Scientist: The target is integration host factor subunit alpha: MGALTKAEIAERLYEELGLNKREAKELVELFFEEIRQALEHNEQVKLSGFGNFDLRDKRQRPGRNPKTGEEIPITARRVVTFRPGQKLKARVEAYAGTKS

The starting binder is: SEEEEKNLMFLLIVVALAAILKRKGGKEKKNRRILRKMKKYAKRMKKKVKKYKNPATKEMAEEALKTLEEILPDQ

Folding the sequences together gives this model.
Amino acid sequence: MGALTKAEIAERLYEELGLNKREAKELVELFFEEIRQALEHNEQVKLSGFGNFDLRDKRQRPGRNPKTGEEIPITARRVVTFRPGQKLKARVEAYAGTKS
Amino acid sequence: SEEEEKNLMFLLIVVALAAILKRKGGKEKKNRRILRKMKKYAKRMKKKVKKYKNPATKEMAEEALKTLEEILPDQ
């Protein structure tokens, strides 16, 4: 399952839902705050039998502009990931070729 | 594909946001407007998901859309 950053989520809210930039930013912050609060209370932001969202902190690491070769650090950031429930996990594994 | 998986991830986030908005202030005019935009997004995604090649991703997306429609207002 892919990971998305705050910036990526905001961009898609603007582009896909047609929200303005302010609305998109507010919703992203609301979403991340909800997950943060749930984690602080050992709760989960559940998606009706599908699984749970998690927050991950990605540390800063070296990056490189493939066009110029210039080294550009990949900044530290928070991303959201999704952990499927057991039922969905089995279906995803059957497809993803993890059987190799 | 990776694009299908990122689209699914975003769809799941939209479902979560819809649930959060309904719980925290579903009667507020701003939140109802956003929920209606999510309904339009859901209609477009139903068409896209039919074309998904990964069966597991497609099935997850279809279940997520069903859940989203249950959360969203009928009107």
């Amino acid at each position: 399952m892919g990971a998305l950053t705050k910036a990526e989520i905001a961009e898609r809210l603007y582009e896909e839902l047609g929200l303005n930039k302010r609305e998109a930013k507010e919703l992203v912050e609301l979403f991340f705050e909800e997950i943060r609060q749930a984690l602080e209370h050992n709760e989960q932001v559940k998606l009706s039998g599908f699984g749970n969202f998690d927050l991950r902190d990605k540390r800063q690491r070296p990056g490189r502009n493939p066009k110029t070769g210039e080294e550009i650090p990949i900044t530290a950031r928070r991303v959201v990931t999704f952990r499927p429930g057991q039922k969905l996990k089995a279906r995803v594994e059957a497809y993803a070729g993890t059987k190799s | 594909s990776e694009e299908e998986e990122k689209n699914l991830m975003f769809l799941l986030i939209v479902v979560a946001l819809a649930a959060i908005l309904k719980r925290k202030g579903g009667k507020e005019k701003k939140n109802r407007r956003i929920l209606r935009k999510m309904k339009k997004y859901a209609k477009r995604m139903k068409k896209k998901v039919k074309k998904y090649k990964n069966p597991a991703t497609k099935e997850m997306a279809e279940e997520a859309l069903k859940t989203l429609e249950e959360i969203l207002p009928d009107q």

Colleague: The structures and binding effects are all computed rather than measured, and may be mistaken.

Scientist: What is the net effect on binding of V15Y/R23K in the binder?

Colleague: No net effect is predicted, so the starting design remains the baseline. Y15 rests against the target's L47 as valine does. K23 gives up arginine's salt bridge to the target's E34, which suggests that bridge is dispensable.

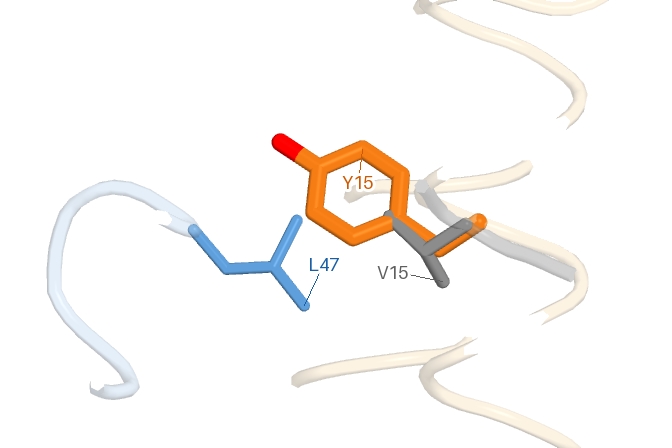
V15Y beside target L47, with the old side chain gray, the new one orange and target residues blue. These views use one predicted model apiece and draw its polar contacts as dashes; the description keeps to bonds found in a majority of the models.

Scientist: Which way does A16L/K24R/A56F shift affinity?

Colleague: Neither way, by prediction, and the baseline stays. L16 adds the target's L47 to alanine's partners, F31 and F53. R24 keeps the bridge to target E34 but leaves L30, while F56 reaches target E93 as well as V92.

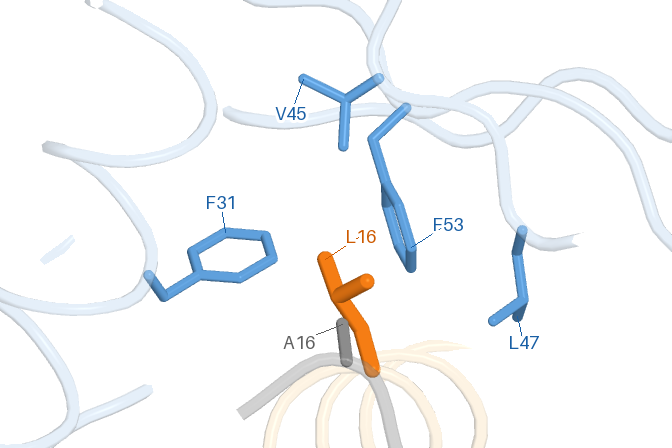
A16L among target F31, V45, L47 and F53.

Scientist: Would swapping in K30R/K37A/Y41F be an upgrade?

Colleague: No, a predicted wash, so it isn't kept. The conservative replacements preserve their contacts: R30 pairs with target E26, and F41 lies against target E16 and L17. A37 loses the target's L19 and only grazes L17.

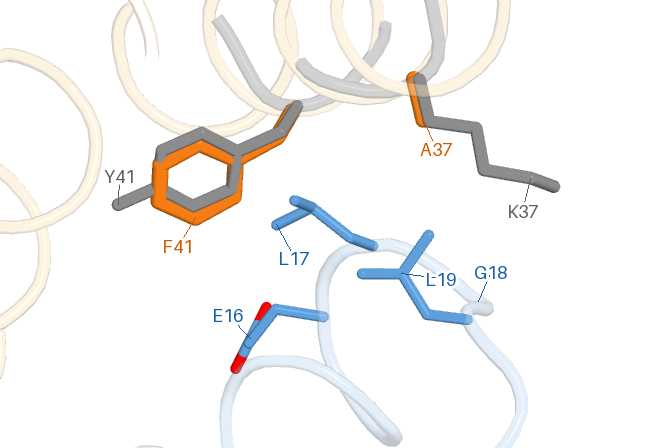
Y41F and K37A near target E16, L17, G18 and L19.

Scientist: What does V14M/K37I/E63N do overall?

Colleague: It gives a predicted net loss and is dropped. M14 and I37 gain hydrophobic contact around the target's L17, but N63 lets go of target F50. The binder's M9 also loses target F53 and V80, and its L8 loses target M1. Those losses may outweigh the gains.

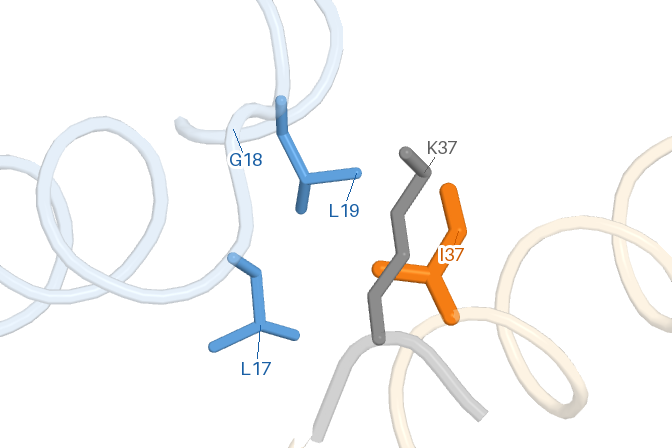
K37I beside target L17, G18 and L19.

Scientist: Where does N54D/E59I move affinity?

Colleague: It is expected to stay level, leaving the baseline unchanged. Binder position 54 has no lasting target contact either way. I59 exchanges a salt bridge with the target's R91 for hydrophobic contact with V92 and Y95, apparently an even trade.

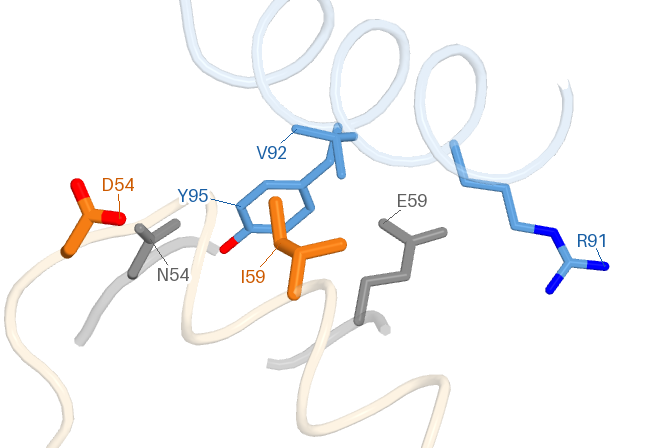
E59I and N54D with target R91, V92 and Y95.

Scientist: Suppose the next step is M9A/A56K/E59I. Is that an upgrade?

Colleague: More of a wash in the model, so it is set aside. M9 spans the target's M1, L4, F53, V80, T81 and F82, whereas alanine reaches only L4. K56 stays on target V92, and I59 again finds V92 and Y95. The contacts don't show why losing so much is tolerated.

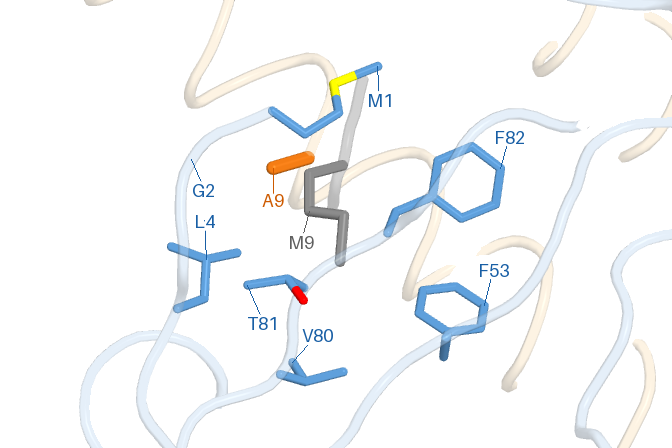
M9A with target M1, G2, L4, F53, V80, T81 and F82.

Scientist: What is the net result of E3Y/L12M/V15P?

Colleague: A loss in predicted binding, so the baseline stands. Binder position 3 stays off the target, M12 trades target F53 for F50, and P15 loses target L47. Proline lacks the backbone hydrogen a helix needs for hydrogen bonding, so it may distort the binder's first helix, though its effect isn't isolated.

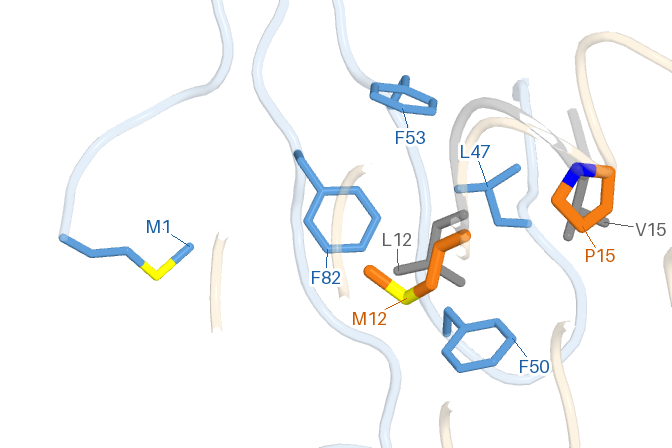
L12M and V15P near target M1, L47, F50, F53 and F82.

Scientist: In which direction does A42I/M60F take affinity?

Colleague: Neither, as computed, and it isn't adopted. Binder position 42 remains outside the interface. F60 keeps the target's M1 and L88 and adds F50, F82 and P84, so touching more of the target doesn't guarantee a benefit.

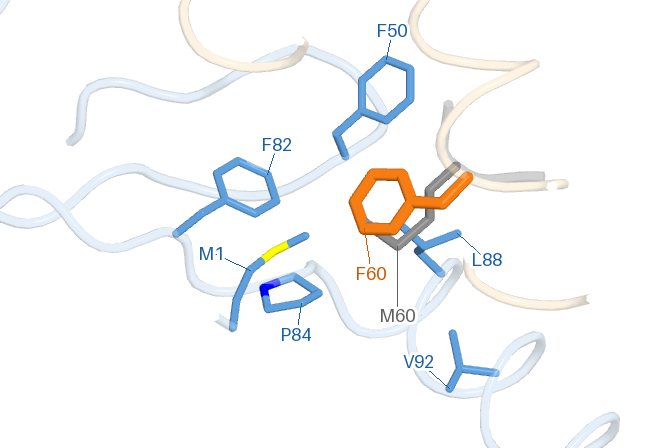
M60F among target M1, F50, F82, P84, L88 and V92.

Scientist: Would N7D/M9L improve on the baseline?

Colleague: No, it is modelled as a tie, and the baseline holds. D7 turns a hydrogen bond with the target's R12 into a salt bridge. L9 keeps target L4 and F53 and adds A3, but loses methionine's other partners.

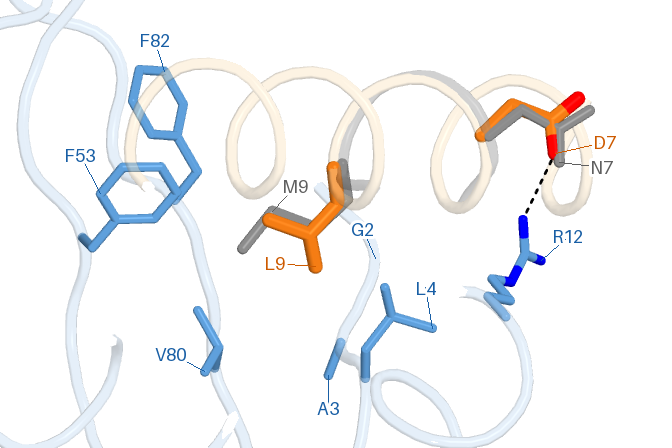
M9L and N7D with target G2, A3, L4, R12, F53, V80 and F82.

Scientist: What is the net effect of M9L/V15I/E59I?

Colleague: A predicted gain in binding, and this becomes the baseline. L9 loses the target's M1 and F82 but adds A3 and retains L4, F53, V80 and T81. I15 stays on target L47, and I59 moves from target R91 to Y95, while the binder's E63 picks up R91. Only V15I is untried in earlier steps, but the benefit could equally come from the combination.

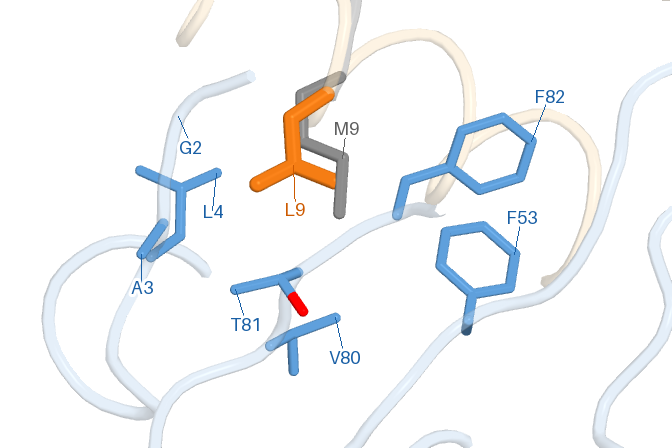
M9L with target G2, A3, L4, F53, V80, T81 and F82.

Scientist: Which way does affinity go with K6Y/K37H/A56P?

Colleague: It is predicted to hold steady, so none is kept. Y6 gives up a salt bridge to target E8 and lies along G2, A3 and L4. H37 keeps target L19 and hydrogen bonds to the backbone of target L17, while P56 settles more closely against target V92.

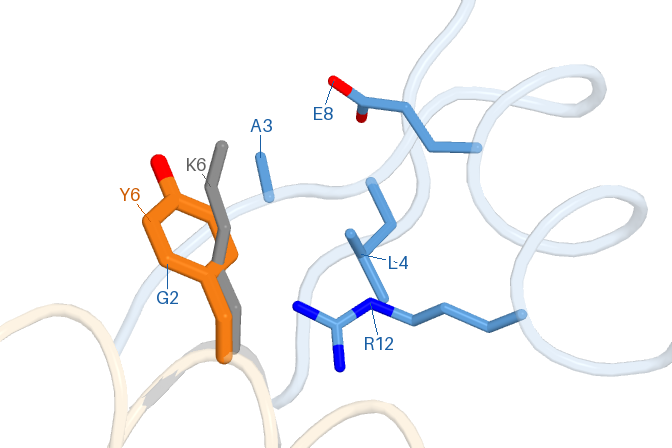
K6Y with target G2, A3, L4, E8 and R12.

Scientist: Suppose A16L/K30E goes in. Would that be an upgrade?

Colleague: Yes, a predicted upgrade, so both replacements join the baseline. L16 extends alanine's contact with target F31 and F53 to L47, plausibly filling a hydrophobic space. E30 replaces a salt bridge to target E26 with a negative charge near E23 and E26, which ought to repel. Leucine seems the likelier contributor, although it isn't isolated and brings no gain alongside K24R/A56F on the starting design.

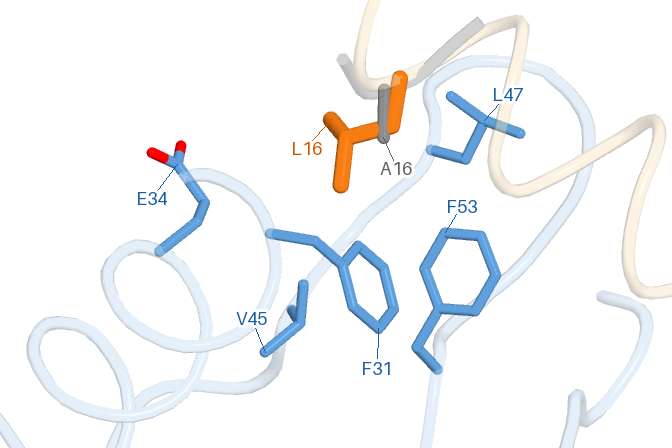
A16L among target F31, E34, V45, L47 and F53.

Scientist: What does L8Y/L9Y/F10P do on balance?

Colleague: It brings a large loss in predicted binding and is discarded. Y8 shifts from target M1 to R91, and Y9 retains only target L4. P10 keeps target R12 but loses phenylalanine's other partners, L13, E16 and L17. Lost hydrophobic contact and a proline within the first helix could both contribute.

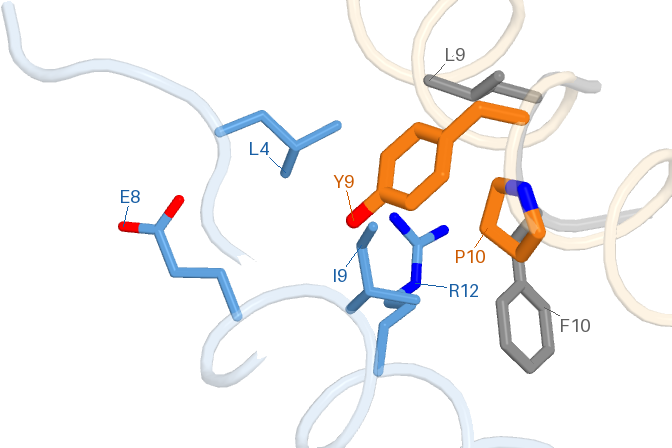
L9Y and F10P near target L4, E8, I9 and R12, with the old binder laid onto the new pose.

Scientist: How does I13Y/L17M/E63Y shift affinity?

Colleague: No real shift is expected, and the baseline stays. Y13 keeps target I9, F31 and F53, adds L4 and V80, and hydrogen bonds to V80's backbone. M17 adds target L13, while Y63 gains target F50 but loses the salt bridge to R91. The binder's L9 meanwhile leaves target L4 and F53, perhaps offsetting the additions.

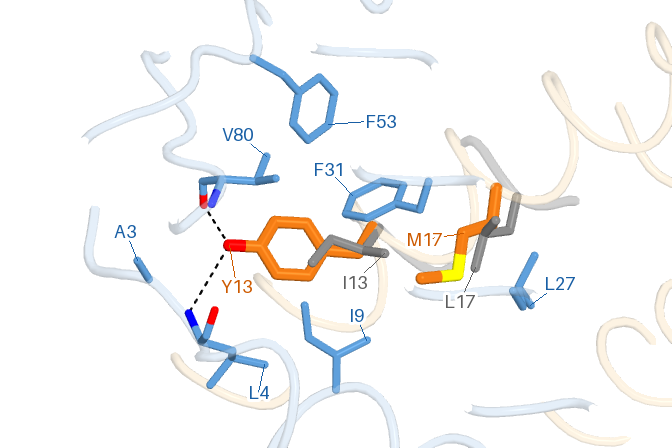
I13Y and L17M with target A3, L4, I9, L27, F31, F53 and V80.

Scientist: Would E63W/A64M be an upgrade?

Colleague: No, a large predicted downgrade, so it is dropped. W63 lies against target F50, K87, L88 and R91 without the salt bridge, and M64 touches F50 as alanine does. Losing that bridge is tolerated in the tyrosine variant, so crowding by two bulky neighbors on the third helix is a possible cause, though the contacts don't establish it.

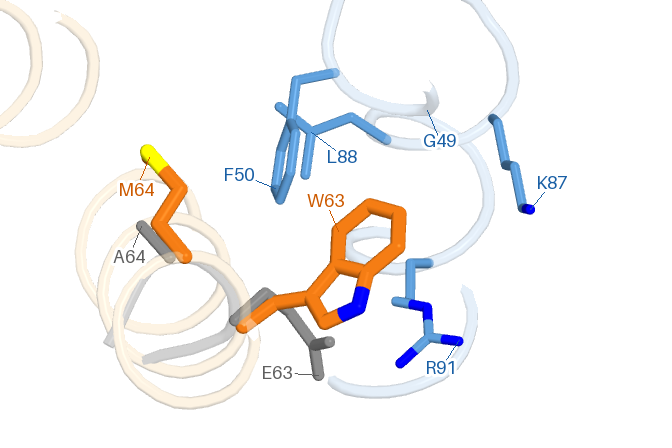
E63W and A64M near target G49, F50, K87, L88 and R91.

Scientist: What is the net effect of L8V/R33Y?

Colleague: None is predicted, so the baseline holds. V8 still meets target M1. Y33 loses the salt bridge to target E23 and only brushes L19 and E23, suggesting that this charge pair contributes little.

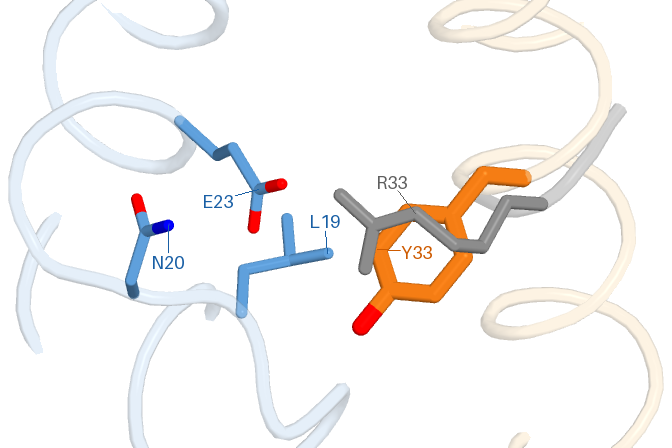
R33Y beside target L19, N20 and E23.

Scientist: In which direction does R23K/E30K move affinity?

Colleague: Neither, as modelled, and it isn't carried forward. K23 loses the salt bridge to target E34, while K30 restores the one to target E26. These may cancel, or both may matter little.

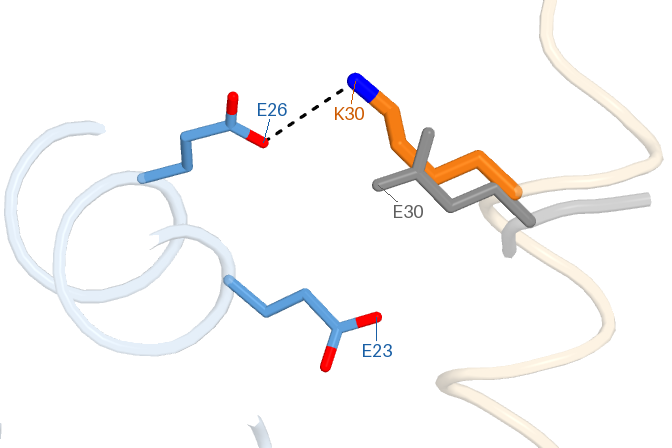
E30K beside target E23 and E26.

Scientist: Which design comes out best overall?

Colleague: The one carrying M9L/V15I/A16L/K30E/E59I, which is predicted to bind far better than the start, with a confidently modelled interface. Its sequence is: SEEEEKNLLFLLIVILLAAILKRKGGKEKENRRILRKMKKYAKRMKKKVKKYKNPATKIMAEEALKTLEEILPDQ

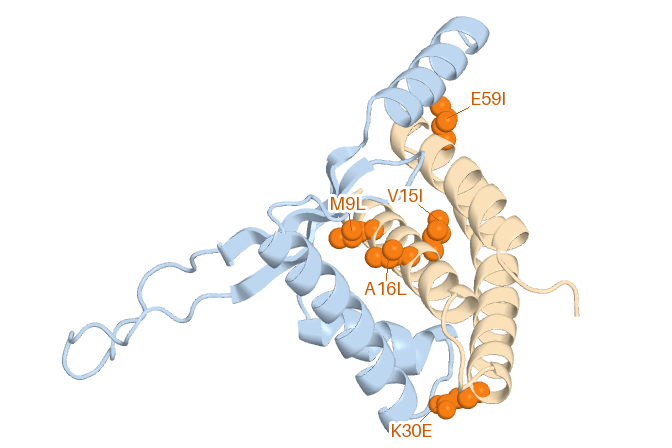
The whole final complex, with the target pale blue, the binder pale orange and side chains that differ from the start as orange spheres.

Scientist: What does this target want from a binder?

Colleague: The predictions favor a hydrophobic face along the binder's first helix. Leucines at 9, 12 and 16 and isoleucines at 13 and 15 cover the target's patch around L4, F31, L47 and F53, while binder F10 lies against target R12, L13, E16 and L17. On the third helix, the favored design has I59 against target V92 and Y95, E63 paired with target R91, and a small A64 beside target F50.

Salt bridges from binder positions 23, 30 and 33 look negotiable, and extra aromatic contact brings no predicted gain. The predictions argue against proline within the first helix, losing contact at 9 and 10 together, and bulky residues at both 63 and 64. Every step combines replacements, so these preferences for individual positions remain inferences.